Designing a minibinder against a Rhizobium DUF1036 protein

The target is a DUF1036 domain-containing protein from Rhizobium.

Target sequence: MPFTITKSIPADERWTRVCDLRQGATYTFKASGKWTDWYIKKSANGYESPWLQPVAKCKIMPDKPWFVLVGAIDKDKATAFVIGESLKSWTAPRDGILYCCANDIPWMYWNNRGAVELTCTEL

Starting binder sequence: QDLTAEELAEIAREFFPDYIKLLEKMLKNLKPEEDGPTAEGVEEQIRVYKKFKSMSDKELIDYLKKKLQ

Modelled complex:
């Protein structure tokens, strides 16, 4: 059955549970608001930082922007995908639980503040 | 590939001293800006990363294991 859910995704938590996923189902995401990495306030599209390049490999998705909103199935980084401010028509590759967070590294969550509001619609 | 807490700790050990130096230089050159860091904020960053630097390997690995969950 199609559904829509809205969830606050805190910047200071590595994994926030959003919803159940059905393999082969299609989802559309929108994220609004801004969250803060130390003093840097940005949307769910995140930002780039040359200063942090030496530790970029420790991000959930190393080749994606800092603080971009990402999702993953069952907290499995191999399934991670970018949501950003918007992601249309994403097909779940397997059943599981969608978790979301800021694309950050384990020792830098301590100074994150705020949340973005994520709306997930199963089509 | 997923990095283990032990691998993350090794990377963090190399990062902390360089990042602390960067923050100390930032503090010395800080110009108040509306969308920039405050002196108090930079001082807090320095204190926290000095604390991380002072952790034993076991303490740091345990901290990272909690963050990976």
């Amino acid at each position: 059955m199609p559904f829509t859910i809205t969830k606050s995704i805190p910047a200071d938590e590595r994994w926030t549970r959003v919803c159940d996923l059905r393999q082969g189902a299609t989802y559309t995401f929108k994220a609004s608001g801004k969250w803060t990495d130390w003093y840097i306030k940005k949307s769910a599209n995140g930002y780039e930082s040359p200063w942090l390049q030496p530790v970029a490999k420790c991000k959930i998705m190393p080749d994606k922007p800092w603080f971009v909103l990402v999702g993953a199935i069952d907290k499995d980084k191999a399934t991670a995908f970018v949501i950003g401010e918007s992601l249309k028509s994403w097909t779940a590759p397997r059943d599981g639980i969608l978790y979301c967070c800021a694309n950050d590294i384990p020792w830098m969550y301590w100074n994150n503040r705020g949340a973005v509001e994520l709306t997930c619609t199963e089509l | 590939q997923d990095l283990t807490a032990e691998e993350l700790a090794e990377i963090a050990r190399e990062f902390f001293p360089d990042y602390i130096k960067l923050l100390e230089k930032m503090l010395k050159n800080l110009k108040p800006e509306e969308d920039g860091p405050t002196a108090e904020g930079v001082e807090e960053q320095i204190r926290v990363y000095k604390k991380f630097k002072s952790m034993s390997d076991k303490e740091l690995i345990d901290y990272l294991k909690k963050k990976l969950q």

All structures here are computed, and every effect on binding is a prediction that no experiment has checked.

Problem: The starting design is our first parent. What does I11M, in its first helix, do?

Solution: The modelled interaction gets weaker. Binder Ile11 rests against target Lys57 and Cys58, and methionine keeps the same partners, while binder Tyr49 loses touch with target Trp107. The stiffer, branched isoleucine may simply fit better, and it stays.

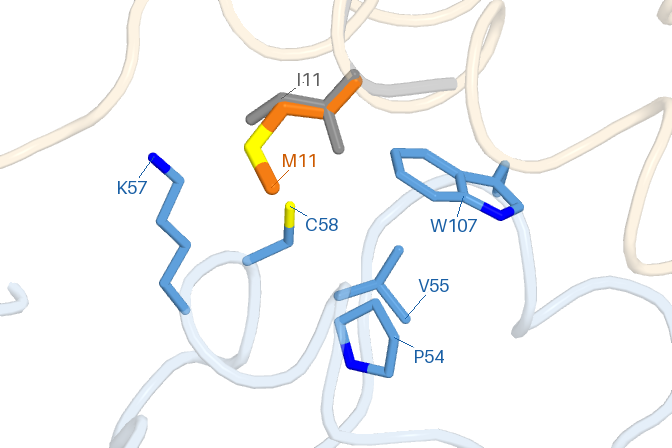
I11M near target Val55, Lys57 and Cys58, with the old side chain gray, the new one orange and target residues blue. Dashes in these pictures mark polar contacts in a single prediction; the discussion ignores those that don't recur across predictions.

Problem: What happens when L22I, P37T, G41L and Y49I are made together?

Solution: The variant falls far behind in the prediction and cannot be placed reliably on the target. In the parent, Leu22 meets target Trp51, Pro37 meets target Trp38 and Tyr39, and Gly41 grazes that same Trp38. Binder Tyr49 touches target Trp107 and hydrogen bonds to target Trp110. With so much of this aromatic surface involved, no single mutation can be blamed.

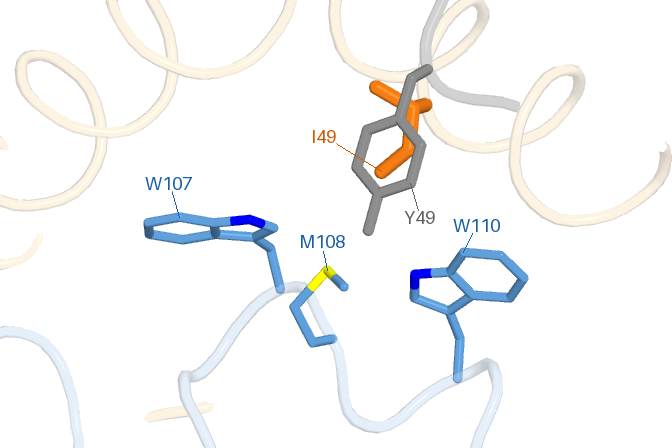
Y49I beside target Trp107, Met108 and Trp110.

Problem: How does the binder fare with R13M in helix 1 and G41R, E43K and Q45H in helix 2?

Solution: The calculation strongly disfavors the set. Binder positions 13 and 43 have no lasting target contact, and His45 preserves glutamine's hydrogen bond to target Asn111. The new Arg41 bonds to the backbone of target Trp38 but brings its positive charge close to target Arg113. That repulsion may outweigh the added bond, though this step does not isolate it.

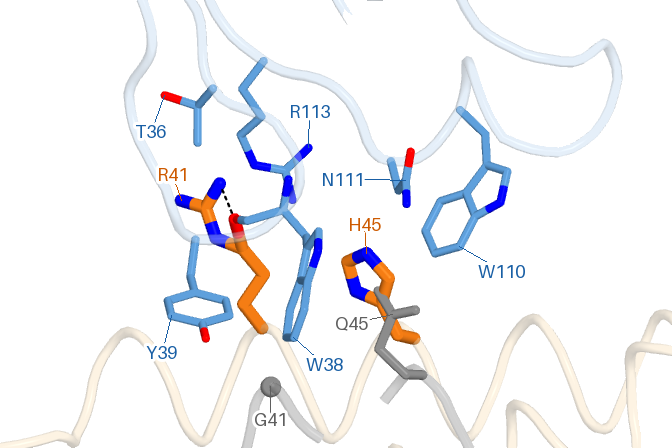
Q45H and G41R among target Trp38, Tyr39, Trp110, Asn111 and Arg113.

Problem: Take F15L and L22Y in helix 1, with Y63S in helix 3. What would you expect?

Solution: Predicted binding is much weaker, and no dependable bound arrangement emerges. The parent's Phe15 lies against target Leu52, Val55, Trp107 and Met108, its Tyr63 against Trp107, and its Leu22 against Trp51. Removing the rings at 15 and 63 plausibly uncovers hydrophobic surface, although Tyr22 may also contribute.

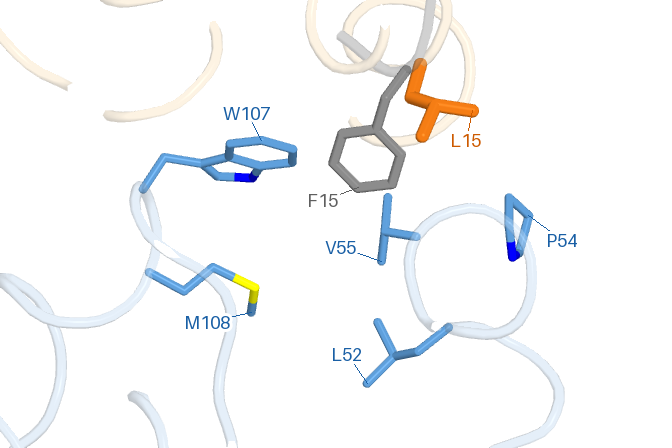
F15L with target Leu52, Val55, Trp107 and Met108.

Problem: And what about F15W alone?

Solution: This mutation is expected to enhance affinity, and it gives us a new parent. Binder Trp15 keeps target Val55 and Trp107 as partners, though not Leu52 or Met108, and binder Phe16 and Tyr49 lose contact with Trp107. The contacts alone do not explain the gain; perhaps the broader indole ring fills this hydrophobic site more snugly.

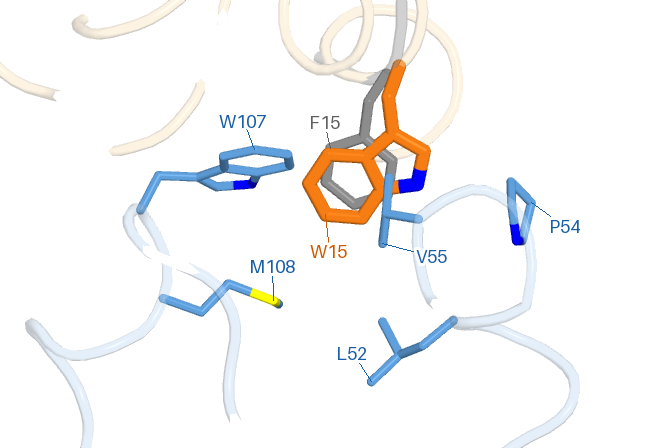
F15W with target Leu52, Pro54, Val55 and Trp107.

Problem: L22R puts a positive charge on helix 1. What follows?

Solution: The prediction is essentially unchanged, so the parent stays. Arginine lies along target Trp51 as leucine does and adds a hydrogen bond to its backbone. The bond may only repay the cost of drawing a charged group away from water.

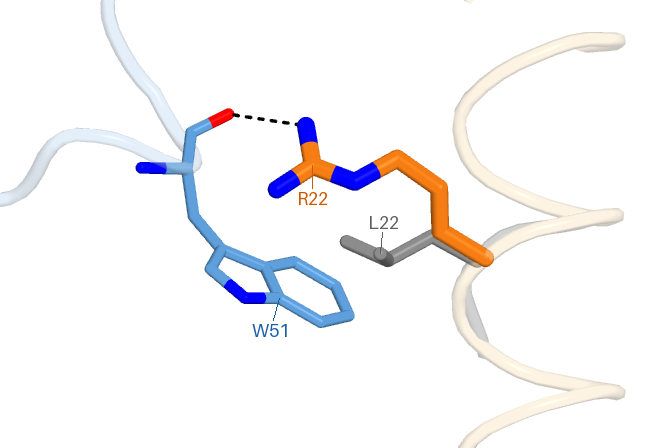
L22R next to target Trp51.

Problem: Suppose L22R comes with G41M in helix 2 and with K67V and L68E in helix 3. How does that compare?

Solution: The modelled interaction gets stronger, and all four mutations are carried forward. Binder Met41 covers target Trp38 and Tyr39, where glycine offers almost nothing, and binder Val67 touches target Arg14 as well as Pro106. Whereas Leu68 hardly reaches the target, Glu68 forms salt bridges with target Arg14 and Lys77 and a hydrogen bond to the target's own Trp15. Since L22R alone is neutral, the gain probably involves the other mutations.

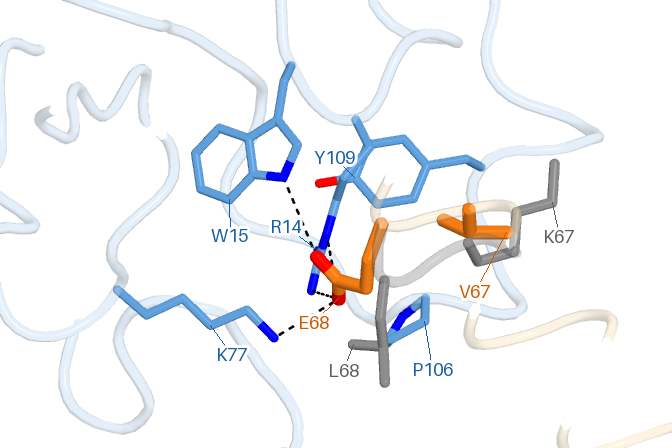
L68E and K67V near target Arg14, Trp15, Lys77 and Pro106.

Problem: What is the effect of S54A in helix 2?

Solution: It comes out about level in the prediction and is not kept. Neither serine nor alanine holds a contact with the target here. Elsewhere, the backbone of binder Glu68 gains a hydrogen bond to target Trp15, with no evident benefit.

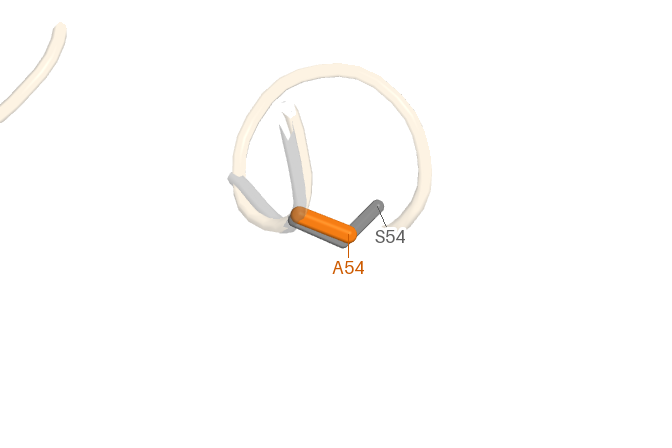
S54A, with no target residue near enough to be drawn.

Problem: Where do L23M, G36Q, M41Q and E68A leave the design?

Solution: It comes out behind the parent in the prediction. Binder Ala68 cannot make glutamate's salt bridges or its hydrogen bond, and Gln41 trades packing against target Trp38 and Tyr39 for a hydrogen bond from its own backbone to Trp38. Binder positions 23 and 36 keep their partners, so the losses at 41 and 68 are the likelier causes.

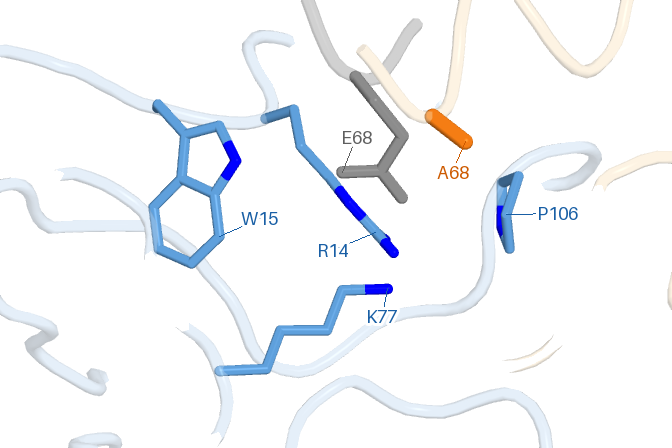
E68A near target Arg14, Trp15 and Lys77.

Problem: What if the only mutation is M41L?

Solution: Expected affinity stays about the same, and the parent keeps methionine. Leucine still covers target Trp38 but no longer Tyr39, which suggests that Trp38 is the more important partner for a hydrophobic side chain here.

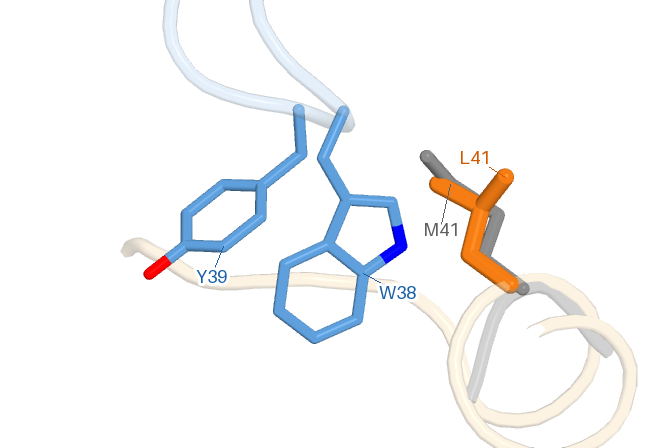
M41L beside target Trp38 and Tyr39.

Problem: Consider A12E and R22A in helix 1, with Y49F and F52K in helix 2. Which way does this step go?

Solution: It is heavily disfavored by the calculation, which finds no trustworthy placement for the binder. In the parent, Ala12 sits against target Trp107 and Phe52 against target Trp110, so charges there would probably be costly to bury. The side-chain groups that hydrogen bond to target Trp51 and Trp110 also disappear from binder positions 22 and 49, and these effects cannot be separated.

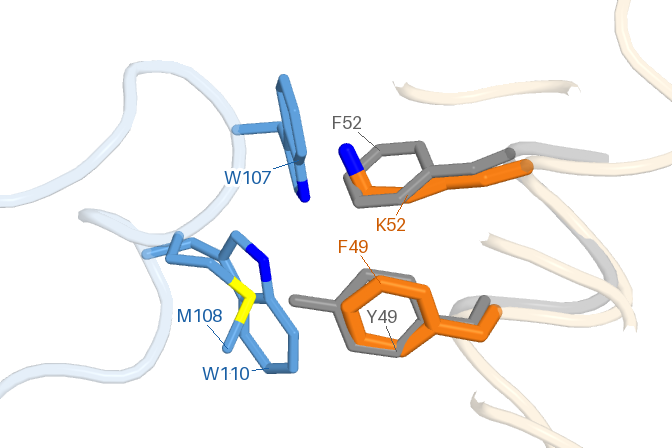
Y49F and F52K with target Trp107, Met108 and Trp110.

Problem: What do R22K, E44L and Y49T do as a group?

Solution: They come out ahead in the prediction, and this design becomes the parent. Binder Lys22 preserves arginine's packing and hydrogen bond at target Trp51. Binder Leu44 replaces a charged side chain against target Trp110 with a nonpolar one, plausibly a better match for the ring. Thr49 gives up tyrosine's contacts, including the hydrogen bond to Trp110, so those appear dispensable in this combination.

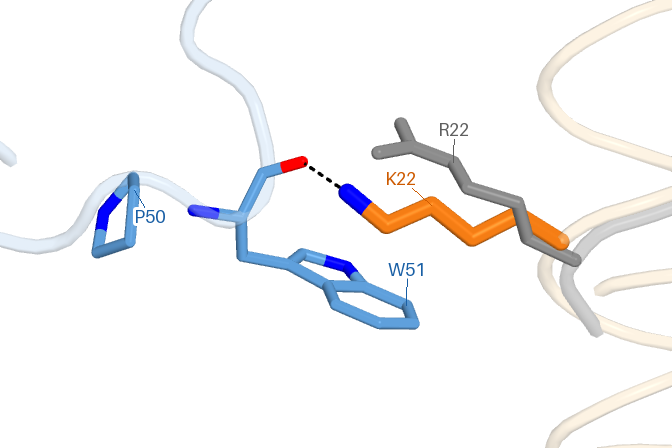
R22K next to target Pro50 and Trp51.

Problem: M26I, V48D and L64M place one mutation in each helix. What is the result?

Solution: Together they are expected to reduce affinity. Binder Ile26 keeps target Trp51 but loses Trp38, and binder Met64 keeps target Trp107 but loses Pro106. Asp48 still meets target Trp110, now with a carboxylate where valine is nonpolar. Any of these could erode the hydrophobic fit.

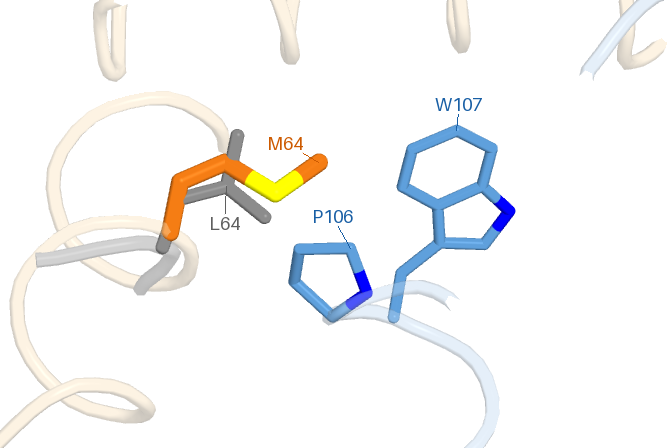
L64M beside target Pro106 and Trp107.

Problem: How would you judge A12I, F52I and V67Y?

Solution: The modelled interaction gets much weaker. Binder Ile52 loses phenylalanine's contact with target Trp110 and only brushes Trp107. Ile12 stays against target Trp107 and Tyr67 against target Arg14 and Pro106, but both are bulkier than before. They may nudge the binder out of position, which would fit the loss of Lys22's hydrogen bond to target Trp51.

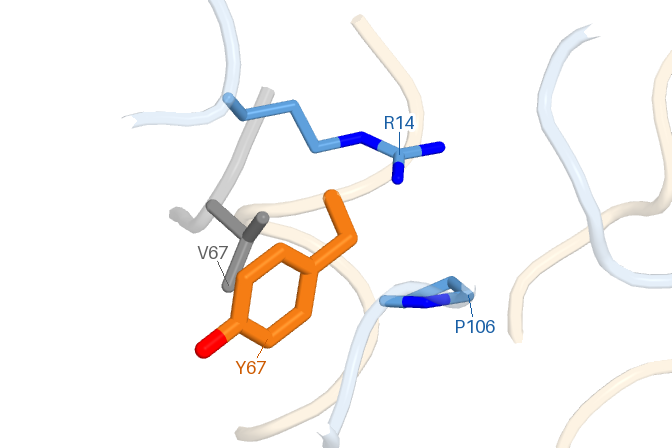
V67Y near target Arg14 and Pro106.

Problem: Now combine A12I with L23S and E68D. What happens?

Solution: This design also lands far behind in the prediction. Binder Asp68 retains the salt bridges to target Arg14 and Lys77, but the small, polar Ser23 gives up leucine's contact with target Trp38. Ile12 reaches target Ile105 as well as Trp107, and binder Lys22 again loses its hydrogen bond. Crowding at position 12 is a reasonable suspicion, though A12I is never tested alone.

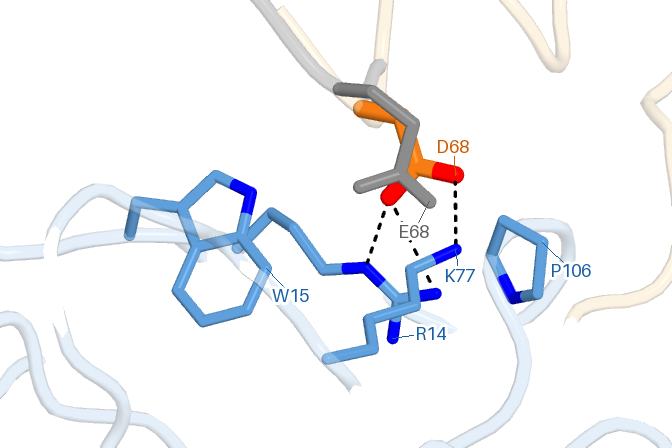
E68D near target Arg14, Trp15 and Lys77.

Problem: P37Y, L44W and Q45Y add aromatic rings to the binder's loop and helix 2. How do they fare?

Solution: A large drop in affinity is predicted. All three keep their target partners, and Trp44 and Tyr45 also reach target Asn111, the tyrosine with a hydrogen bond. On helix 1, however, binder Trp15 and Tyr19 leave target Leu52, and Lys22 loses its bond to target Trp51. Extra bulk on one side may tilt the other side away.

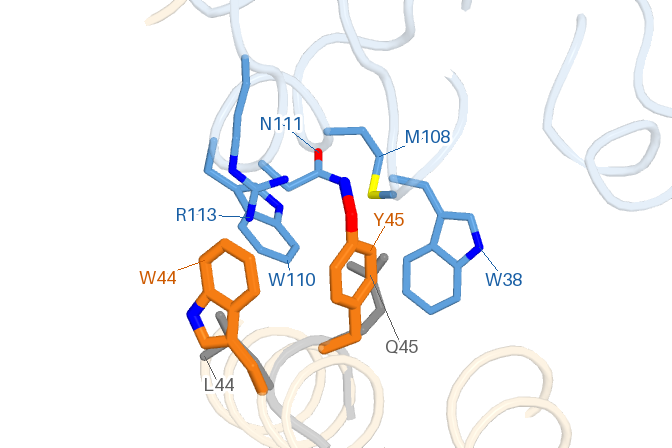
Q45Y and L44W among target Trp38, Trp110 and Asn111.

Problem: What does K22Y do by itself?

Solution: The calculation disfavors it. Tyrosine still lies against target Trp51 but lacks the bond to its backbone. Binder Met26 also loses Trp51, and binder Trp15 and Tyr19 lose target Leu52. Because leucine matches arginine earlier without that bond, the ring's disturbance of its neighbors may matter more than the missing bond.

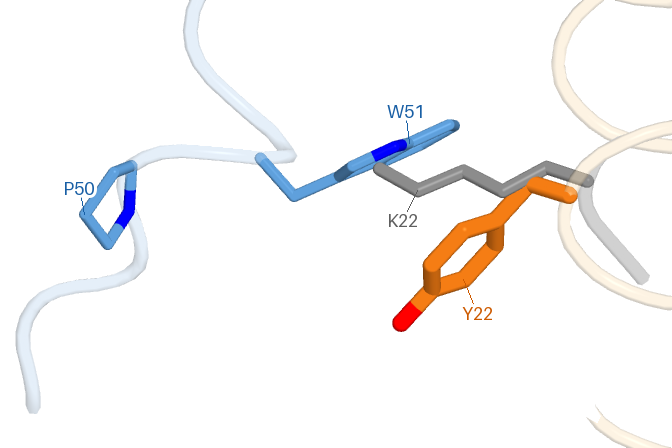
K22Y next to target Pro50 and Trp51.

Problem: V67D introduces a negative charge in helix 3. What do you predict?

Solution: The modelled interaction gets weaker, and the parent stands. Aspartate gains a salt bridge with target Arg14 but loses valine's contact with target Pro106, while helix 1 loses contacts with target Leu52 and its bond to the Trp51 backbone. With binder Glu68 already paired to Arg14, another acid probably adds too little to compensate.

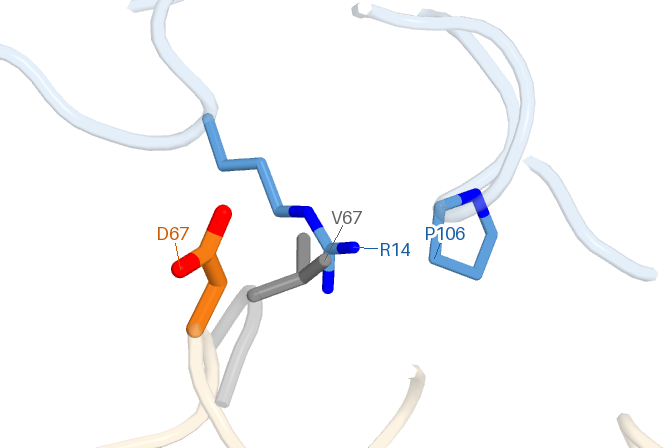
V67D near target Arg14 and Pro106.

The best design overall comes from the step with R22K, E44L and Y49T. Relative to the start it carries F15W, L22K, G41M, E44L, Y49T, K67V and L68E. It comes out far ahead of the starting design in the prediction, with a confidently modelled interface.

Final binder sequence: QDLTAEELAEIAREWFPDYIKKLEKMLKNLKPEEDGPTAEMVELQIRVTKKFKSMSDKELIDYLKKVEQ

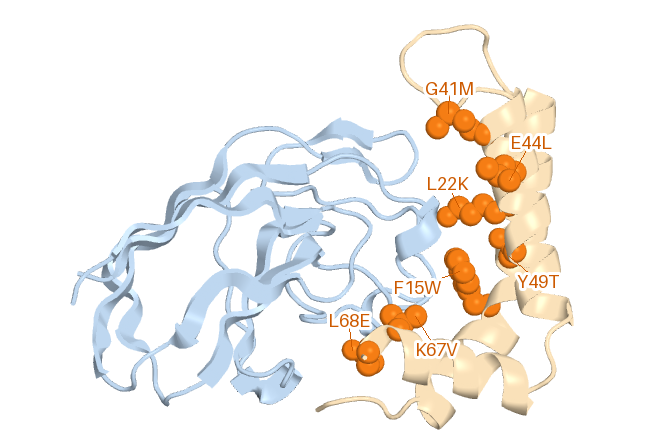
The whole final complex, with the target pale blue, the binder pale orange and side chains that differ from the start as orange spheres.

What, then, does this target want from a binder? The predictions favor well-fitted hydrophobic cover for its Trp38, Trp51, Trp107 and Trp110. On binder helix 1, that means tryptophan at 15 against target Val55 and Trp107, the only gain traced to a single mutation, and a nonaromatic chain such as lysine, arginine or leucine at 22 along target Trp51. Binder Leu23, Met26 and either methionine or leucine at 41 cover target Trp38, while binder Leu44, Val48 and Phe52 surround target Trp110. On helix 3, the favored design sets Leu64 and Val67 against target Pro106 and pairs Glu68 with target Arg14 and Lys77.

The calculation disfavors methionine at binder position 11, tyrosine at 22 and aspartate at 67, each tested alone. With less certainty, since they appear only in combinations, it also argues against enlarging Ala12, putting a positive charge at 41 near target Arg113, placing charges at 48 or 52, crowding 44 and 45 with large rings, and removing the acid at 68. Across these predictions, a new hydrogen bond or salt bridge does not make up for lost hydrophobic packing.